# Minibinder side-chain swaps against UPF0145 protein ENN81_11515

The target is the bacterial UPF0145 protein ENN81_11515.

Target sequence: MNDVQIFTVPILMGINIQQYKGIVIVRNVRAVNIIRDFFTSFRDIFGGRSESYQEVMRQMQDDVVREAKEEAIRLGANAIVGFELDYETVGSKNKSLLMASARGTAVVI

Starting binder: SRKAKGKALFKLIVKYFRELHEEGLSPKNAFLTLDSAYKVMMKAAGGSLTKEQTKRLFKKALEESGIEEGKEEIIRIIEREIEIDFEIAANQ

Structure prediction before any mutation:
Amino acid sequence: MNDVQIFTVPILMGINIQQYKGIVIVRNVRAVNIIRDFFTSFRDIFGGRSESYQEVMRQMQDDVVREAKEEAIRLGANAIVGFELDYETVGSKNKSLLMASARGTAVVI
Amino acid sequence: SRKAKGKALFKLIVKYFRELHEEGLSPKNAFLTLDSAYKVMMKAAGGSLTKEQTKRLFKKALEESGIEEGKEEIIRIIEREIEIDFEIAANQ
């Protein structure tokens, strides 16, 4: 597995940044109303426990982190510094879209 | 019965692919929405499809949904994401 290190801080004590390779920006979207409807419908068929939105949010996080690492590799980097992950809702209140955004600076360390 | 549940699952996935088309989501985000929800609920129900059955389920549901935009690319995304899903599960 390609290992790109992720750091939330822009500067690492004791580690020199050899090269700055560019900015990483990644966005993914989920339709949260559809996830809720799917949970209900699925449970009607198969039974099971209550929905776990925390697990879906974790999966979104993992997806955008993975895509950010892939983009850093494409830029020729082995690390991302100043990494931030943000969520925002878009669309109408009855049909909410959740957007996860990851950003940072791709570097060689 | 298991056959009835399998058919119901297929219809459910098709239904929500169509609804995502109506919402205007990109085909990638449509699939990611469904995959995220499916994984949570299948684990909670204690059910298990094989990797190949899971790929077939989503690919056939995409075909039945009528989504034509970027279909070849979405098929590749389905293949890749299901491989990753099973790789992660194997490491837990």
């Amino acid at each position: 597995m390609n290992d790109v290190q992720i750091f939330t801080v822009p500067i690492l004590m004791g580690i020199n940044i050899q090269q700055y390779k560019g900015i990483v920006i990644v966005r993914n979207v989920r339709a949260v109303n559809i996830i809720r409807d799917f949970f209900t419908s699925f449970r009607d068929i198969f039974g099971g426990r209550s929905e776990s939105y925390q697990e879906v949010m974790r999966q979104m996080q993992d997806d955008v982190v993975r895509e950010a690492k892939e983009e850093a590799i494409r830029l020729g980097a082995n690390a991302i510094v100043g990494f931030e992950l943000d969520y925002e809702t878009v669309g109408s209140k009855n049909k909410s879209l959740l957007m996860a955004s990851a950003r940072g600076t791709a570097v060689v360390i | 019965s298991r056959k009835a549940k399998g058919k119901a699952l297929f219809k459910l996935i098709v239904k929500y692919f169509r609804e995502l088309h109506e919402e205007g989501l990109s085909p990638k985000n449509a699939f990611l929405t469904l995959d995220s929800a499916y994984k949570v609920m299948m684990k909670a129900a204690g059910g298990s499809l094989t990797k190949e059955q899971t790929k077939r389920l989503f690919k056939k549901a995409l075909e039945e949904s009528g989504i034509e935009e970027g279909k070849e690319e979405i098929i590749r995304i389905i293949e890749r994401e299901i491989e990753i899903d099973f790789e992660i599960a194997a490491n837990q």

All structures and outcomes here come from computation, and none has been measured in an assay.

## Trial 1: N29→D and M41→S

The variant's predicted binding falls far below that of the starting design, which stays the parent sequence. In the parent's helix 2, N29 hydrogen-bonds to the backbone of target V29, and M41 lies against target F38, F39, F42, R43 and E51. The variant cannot be placed reliably, so there are no new contacts to explain the drop.

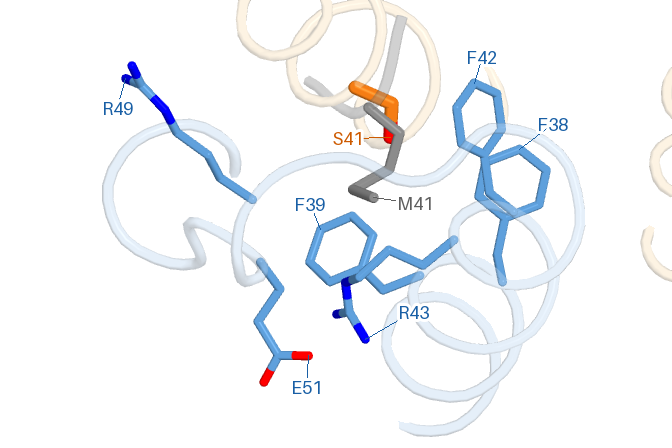
M41→S laid onto the parent's pose near target F38, F39, F42 and E51, with the old side chain gray, the new one orange and target residues blue. In every panel, a dashed line is a polar contact in that particular model; a bond that most other predictions lack is treated as absent in the text.

## Trial 2: L12→I and G47→L

The binder's modelled hold on the target is stronger. In helix 1, I12 keeps leucine's contacts with target F38, S41 and F42 and adds I45. Loop residue G47 had no steady partner, whereas L47 reaches target F46. Both swaps cover more hydrophobic surface, a plausible source of the gain, and both enter the parent sequence.

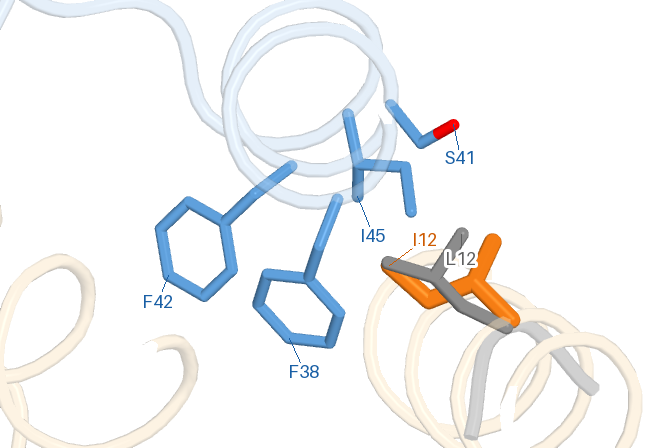
L12→I with target F38, S41, F42 and I45.

## Trial 3: A37→S and E81→N

These swaps are estimated to diminish binding greatly. The parent's A37, in helix 2, nestles against target I35, F38 and F39, while its E81, in helix 4, has been seen pairing with target R66. No trustworthy pose emerges for the variant. A hydroxyl in that greasy spot could be costly, as could the lost charge.

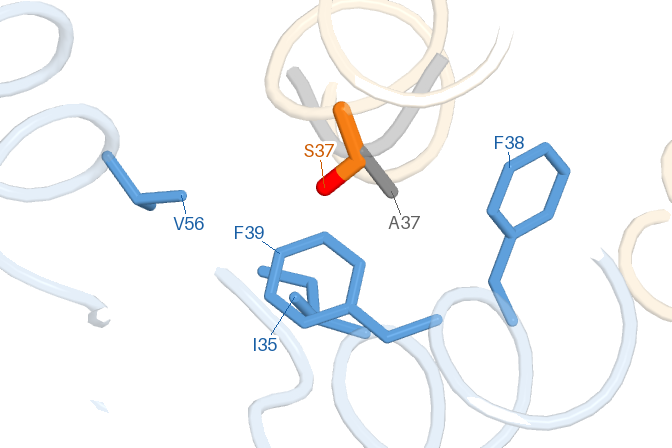
A37→S laid onto the parent's pose near target I35, F38 and F39.

## Trial 4: N29→D and A44→S

One would expect this variant to bind more tightly than the parent sequence. D29 keeps the hydrogen bond to the backbone of target V29, and its negative charge may suit the neighboring target R30. In helix 2, S44 adds a hydrogen bond to target E51, which alanine only touched. Both swaps carry forward, so aspartate at 29 is tolerated here despite trial 1.

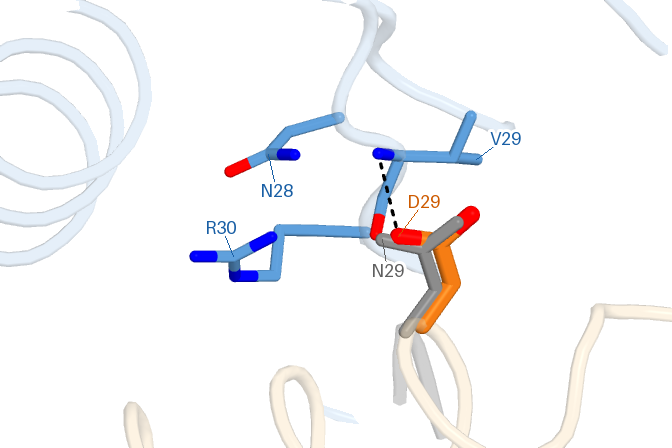
N29→D with target N28, V29 and R30.

## Trial 5: K5→I and D29→L

Predicted binding greatly underperforms the parent sequence. In helix 1, K5 spanned target I45 and F46, but I5 touches only F46. L29 still meets target V29, yet its side chain cannot hydrogen-bond to the backbone. That missing polar anchor is a likely contributor, though the swaps are not tested separately.

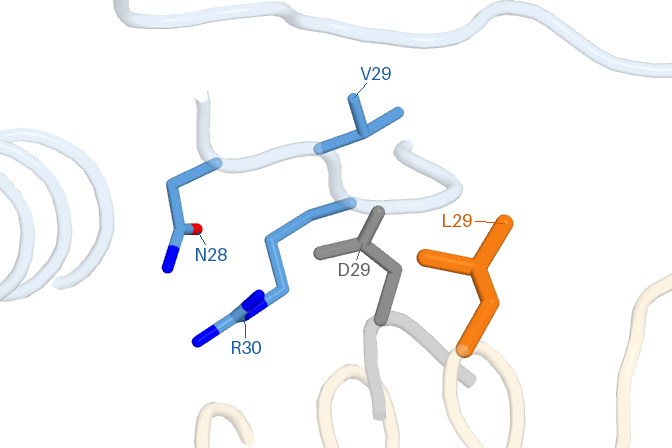
D29→L with target N28, V29 and R30.

## Trial 6: L32→I and A37→Y

The computed hold on the target is much weaker. In helix 2, L32 rested on target R30, which I32 only grazes. Y37 hydrogen-bonds to the backbone of target A31 and reaches V56, but loses F39. Binder I12 also loses target S41 and F42, suggesting that the large ring disturbs the fit of the neighboring helix.

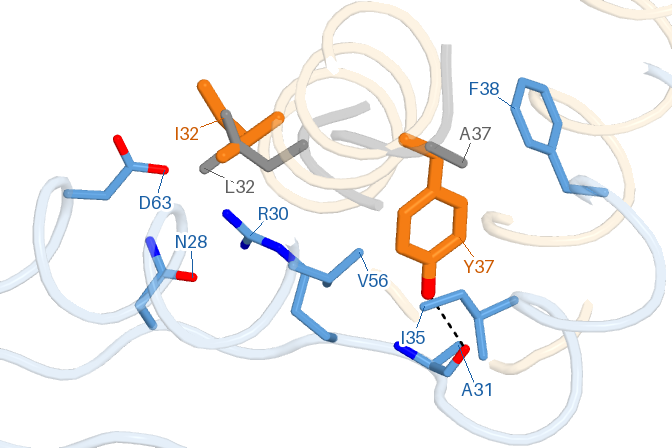
A37→Y and L32→I with target R30, A31, I35, F38 and V56.

## Trial 7: A37→M and M41→F

This pair is predicted to cut binding sharply. M37 keeps target I35 and F38 but loses F39. The binder's F41 trades target R43 and E51 for S52 and V56, while helix 1 residues K5, L9 and I12 each lose contact with part of the target helix. Crowding may outweigh the extra hydrophobic surface.

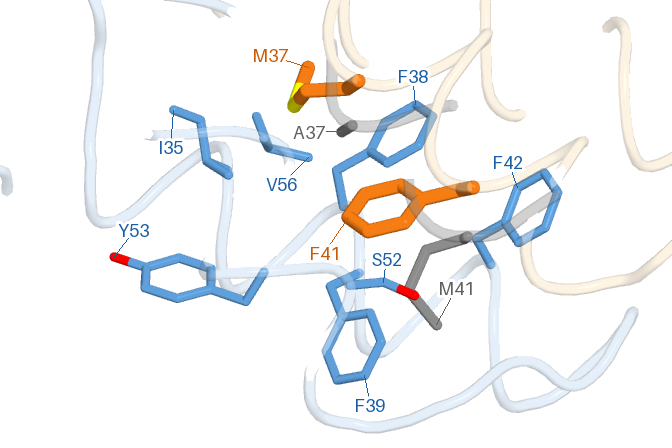
M41→F and A37→M with target I35, F38, F39, F42, S52 and V56.

## Trial 8: K28→Y and M41→L

Expect this variant to bind far more weakly than the parent sequence. In helix 2, K28 formed a salt bridge with target E67, which the uncharged Y28 merely brushes. L41 keeps most of methionine's partners, losing target R43. The broken charge pair is a reasonable suspect, although a poor fit for branched leucine is also possible.

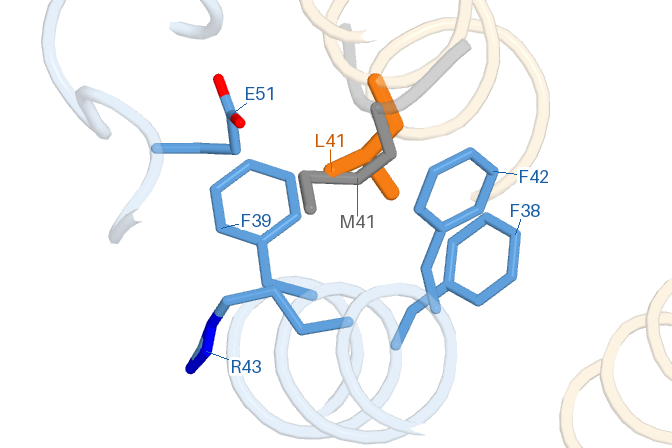
M41→L with target F38, F39, F42, R43 and E51.

## Trial 9: E23→Q and T33→W

The variant's modelled binding trails the parent's. Loop residue 23 goes from a glancing approach to resting on target I34. In helix 2, W33 gives up threonine's hydrogen bond to the backbone of target A31, bonds to that of N28, and reaches target R27, M60, M99 and A100. The pose shifts and helix 1 loses contacts with target F42 and I45, so the indole seems to find room at the expense of existing packing.

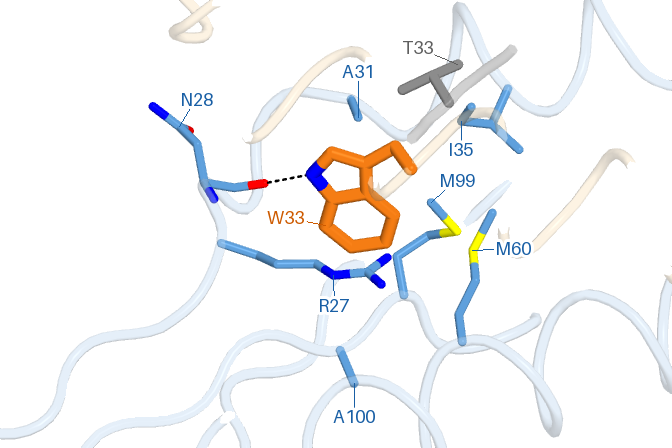
T33→W with target R27, N28, A31, I35, M60, M99 and A100.

## Trial 10: Y16→M and A37→F

The binder's predicted hold is weaker. In helix 1, Y16 touched target I34, D37 and F38 and hydrogen-bonded to target S41 and the D37 backbone, while M16 retains only F38. The binder's F37 adds target F42, but I12 loses target S41 and I45. Once again, bulk at 37 coincides with a looser helix 1.

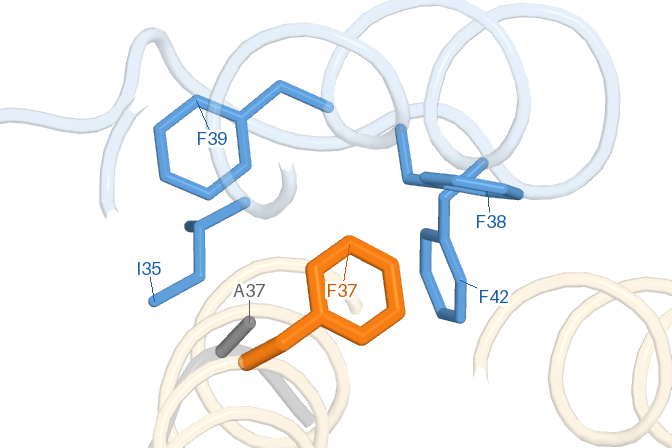
A37→F with target I35, F38, F39 and F42.

## Trial 11: K5→W and L32→W

These swaps lower the estimated binding. W5, like I5 earlier, keeps target F46 and loses I45. W32 spreads from target R30 onto N28, D63 and E67, while binder I12 loses target S41 and F42. Covering acidic side chains with a large ring may cost more in lost hydration than it returns.

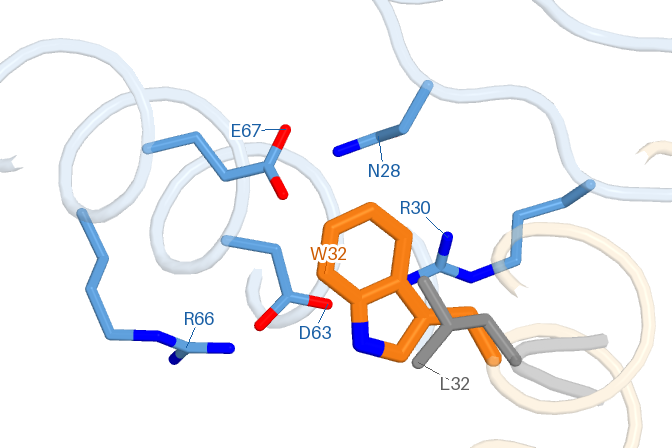
L32→W with target N28, R30, D63 and E67.

## Trial 12: E19→F and L32→W

This variant would be expected to bind more weakly than the parent sequence. In helix 1, F19 removes a like-charge approach to target D37 and touches target I34, which looks favorable. W32 again covers target N28, R30 and E67, and binder I12 again loses target F42. As the swap shared with trial 11, L32→W is the likelier cause.

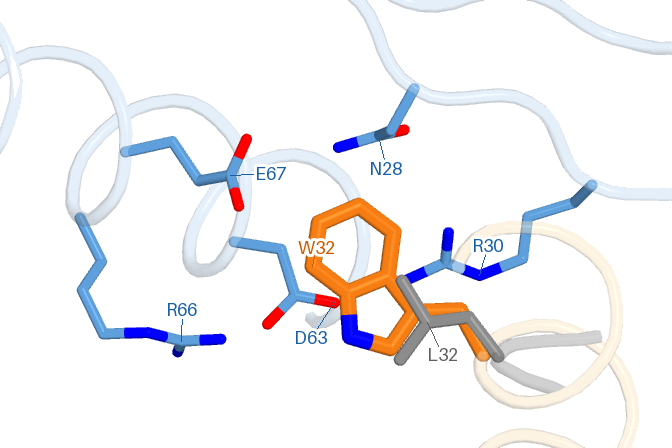
L32→W with target N28, R30, R66 and E67.

## Trial 13: Y16→V and K39→R

Predicted binding roughly parallels the parent sequence, which is kept. V16 loses tyrosine's hydrogen bonds and touches only target F38. In helix 2, R39 settles against target Q59, which lysine only skimmed. Either arginine compensates or those hydrogen bonds matter little, and the latter would point toward A37→F in trial 10.

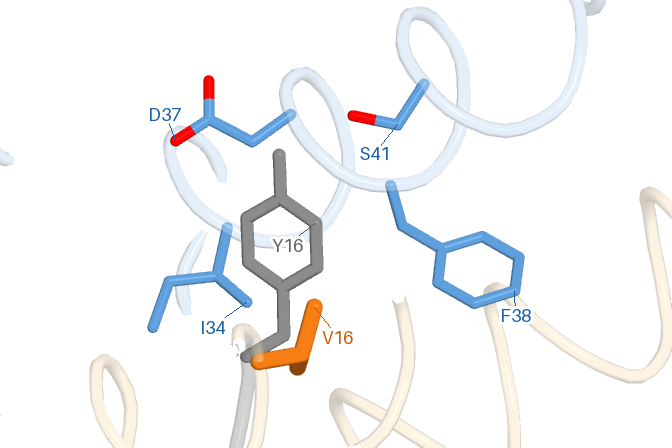
Y16→V with target I34, D37, F38 and S41.

## Trial 14: G24→D and M41→S

The modelled hold is stronger, and both swaps join the parent sequence. Loop residue 24 had no steady contact and now just skims target L97. The binder's S41 gives up target F38, F39 and R43, keeps F42, and hydrogen-bonds to E51. Binder I13 also picks up target F38.

With D29 already present, this design contains both swaps from trial 1. Their effect appears to depend on the surrounding sequence, in a way the contacts do not explain.

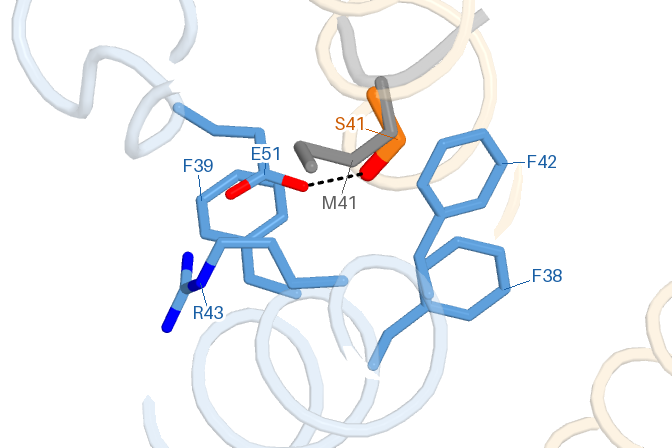
M41→S with target F38, F39, F42, R43 and E51.

## Trial 15: V40→I and S41→M

Estimated binding hardly changes, so the parent sequence stays. In helix 2, I40 keeps target F39 and E55 and exchanges E51 for V56 and Q59. M41 recovers target F38, F39 and R43 but loses the hydrogen bond to E51. Packing and polar bonding may be an even trade here, so serine cannot take sole credit for trial 14.

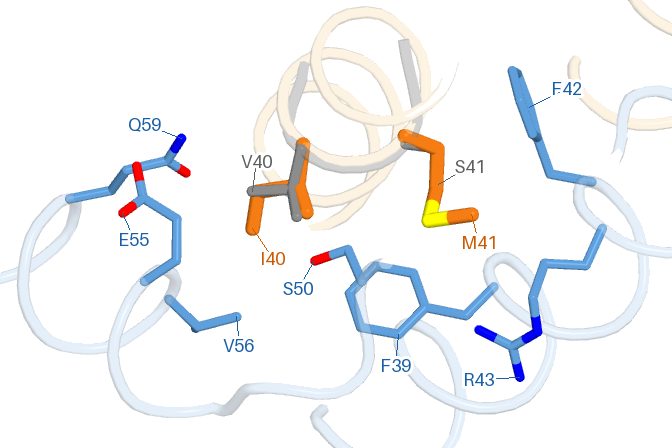
V40→I and S41→M with target F39, F42, R43, E55, V56 and Q59.

## Trial 16: E23→F and R80→N

One would expect about the same affinity, and neither swap is retained. F23 extends from target I34 to A31, N33, K95 and L97. In helix 4, N80 loses arginine's salt bridge with target E70. The gain and loss may cancel, or both may be minor.

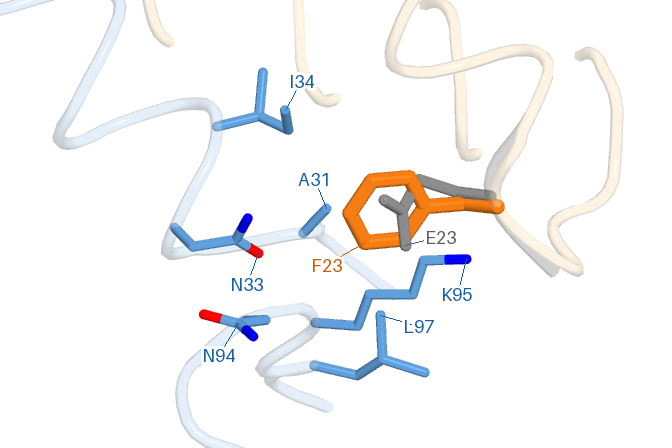
E23→F with target A31, N33, I34, K95 and L97.

## Trial 17: A45→V and I88→Q

Computed binding is about level with the parent sequence, which stands. In helix 2, V45 touches target F42 just as alanine did. In helix 4, I88 grazed target R66, and Q88 is similarly marginal near target D62, D63 and R66. Little changes at the interface, consistent with the result.

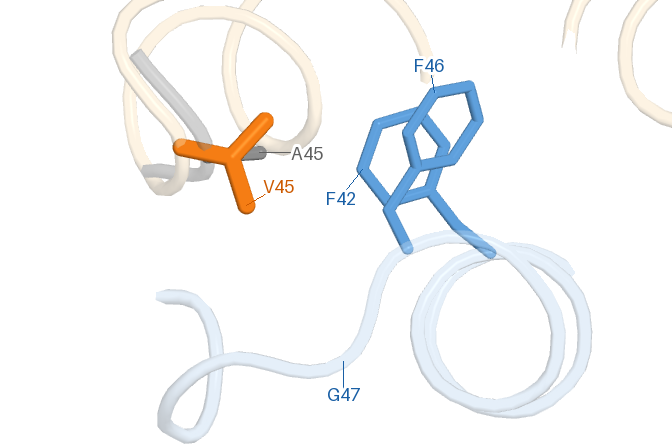
A45→V with target F42 and F46.

## Trial 18: I12→L and Y38→M

The predicted hold is essentially unchanged, leaving the parent sequence in place. L12 loses target I45, while M38, in helix 2, makes fuller contact with target F38 than tyrosine did. Binder Y16 also loses its hydrogen bonds. The tie hints that G47→L mattered in trial 2, though M38 could be masking a loss.

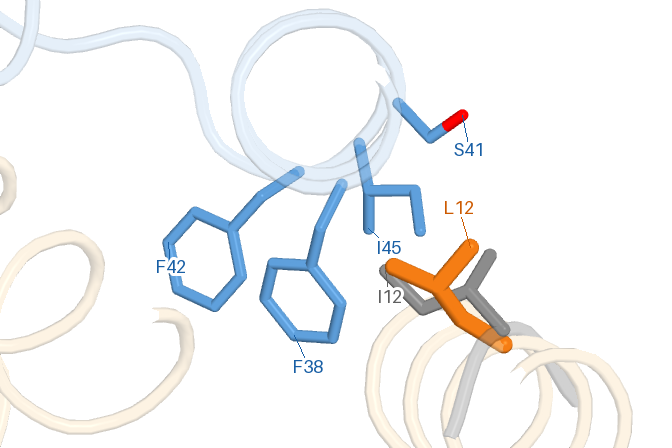
I12→L with target F38, S41, F42 and I45.

## The resulting design

The best design comes from trial 14 and carries L12→I, G24→D, N29→D, M41→S, A44→S and G47→L. It is predicted to bind far better than the start, with a confidently modelled interface.

Final binder: SRKAKGKALFKIIVKYFRELHEEDLSPKDAFLTLDSAYKVSMKSAGLSLTKEQTKRLFKKALEESGIEEGKEEIIRIIEREIEIDFEIAANQ

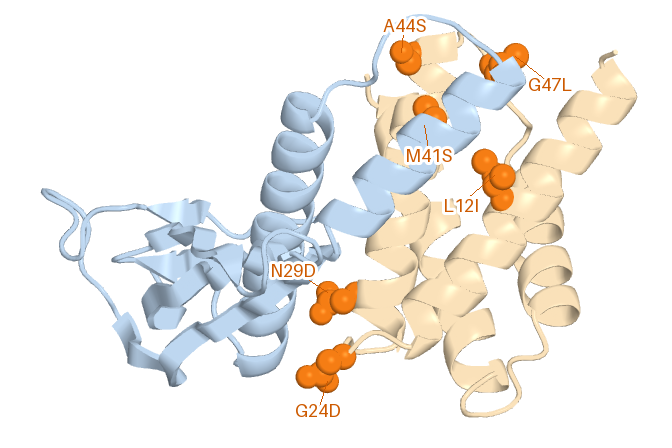
The final complex, with the target pale blue, the binder pale orange and side chains that differ from the start as orange spheres.

## What this target wants

The predictions favor hydrophobic coverage of target I34, I35, F38, F39, F42, I45 and F46. Binder L9, I12, I13, L20, L34, V40, M42 and L47 supply much of it, with the long chain of K5 spanning target I45 and F46. Binder position 37 does best as alanine, since every trial with a larger or more polar residue there loses ground, though always alongside another swap.

Around that patch, the predictions favor matched polar groups on the binder. In the final model, D29 hydrogen-bonds to the backbone of target V29 and forms a salt bridge with R30, T33 bonds to the backbone of target A31, and K28 pairs with target E67. Binder position 41 accepts serine, which bonds to target E51, or flexible methionine, depending on context. Positions 16, 23, 45, 80 and 88 look more forgiving.

Avoid bulky rings at binder positions 32, 33 and 37, and be wary of losing the hydrogen bond at 29 or the charge at 28. Against this target, extra contacts often come with weaker predicted binding when helix 1 loses its seat on the hydrophobic patch.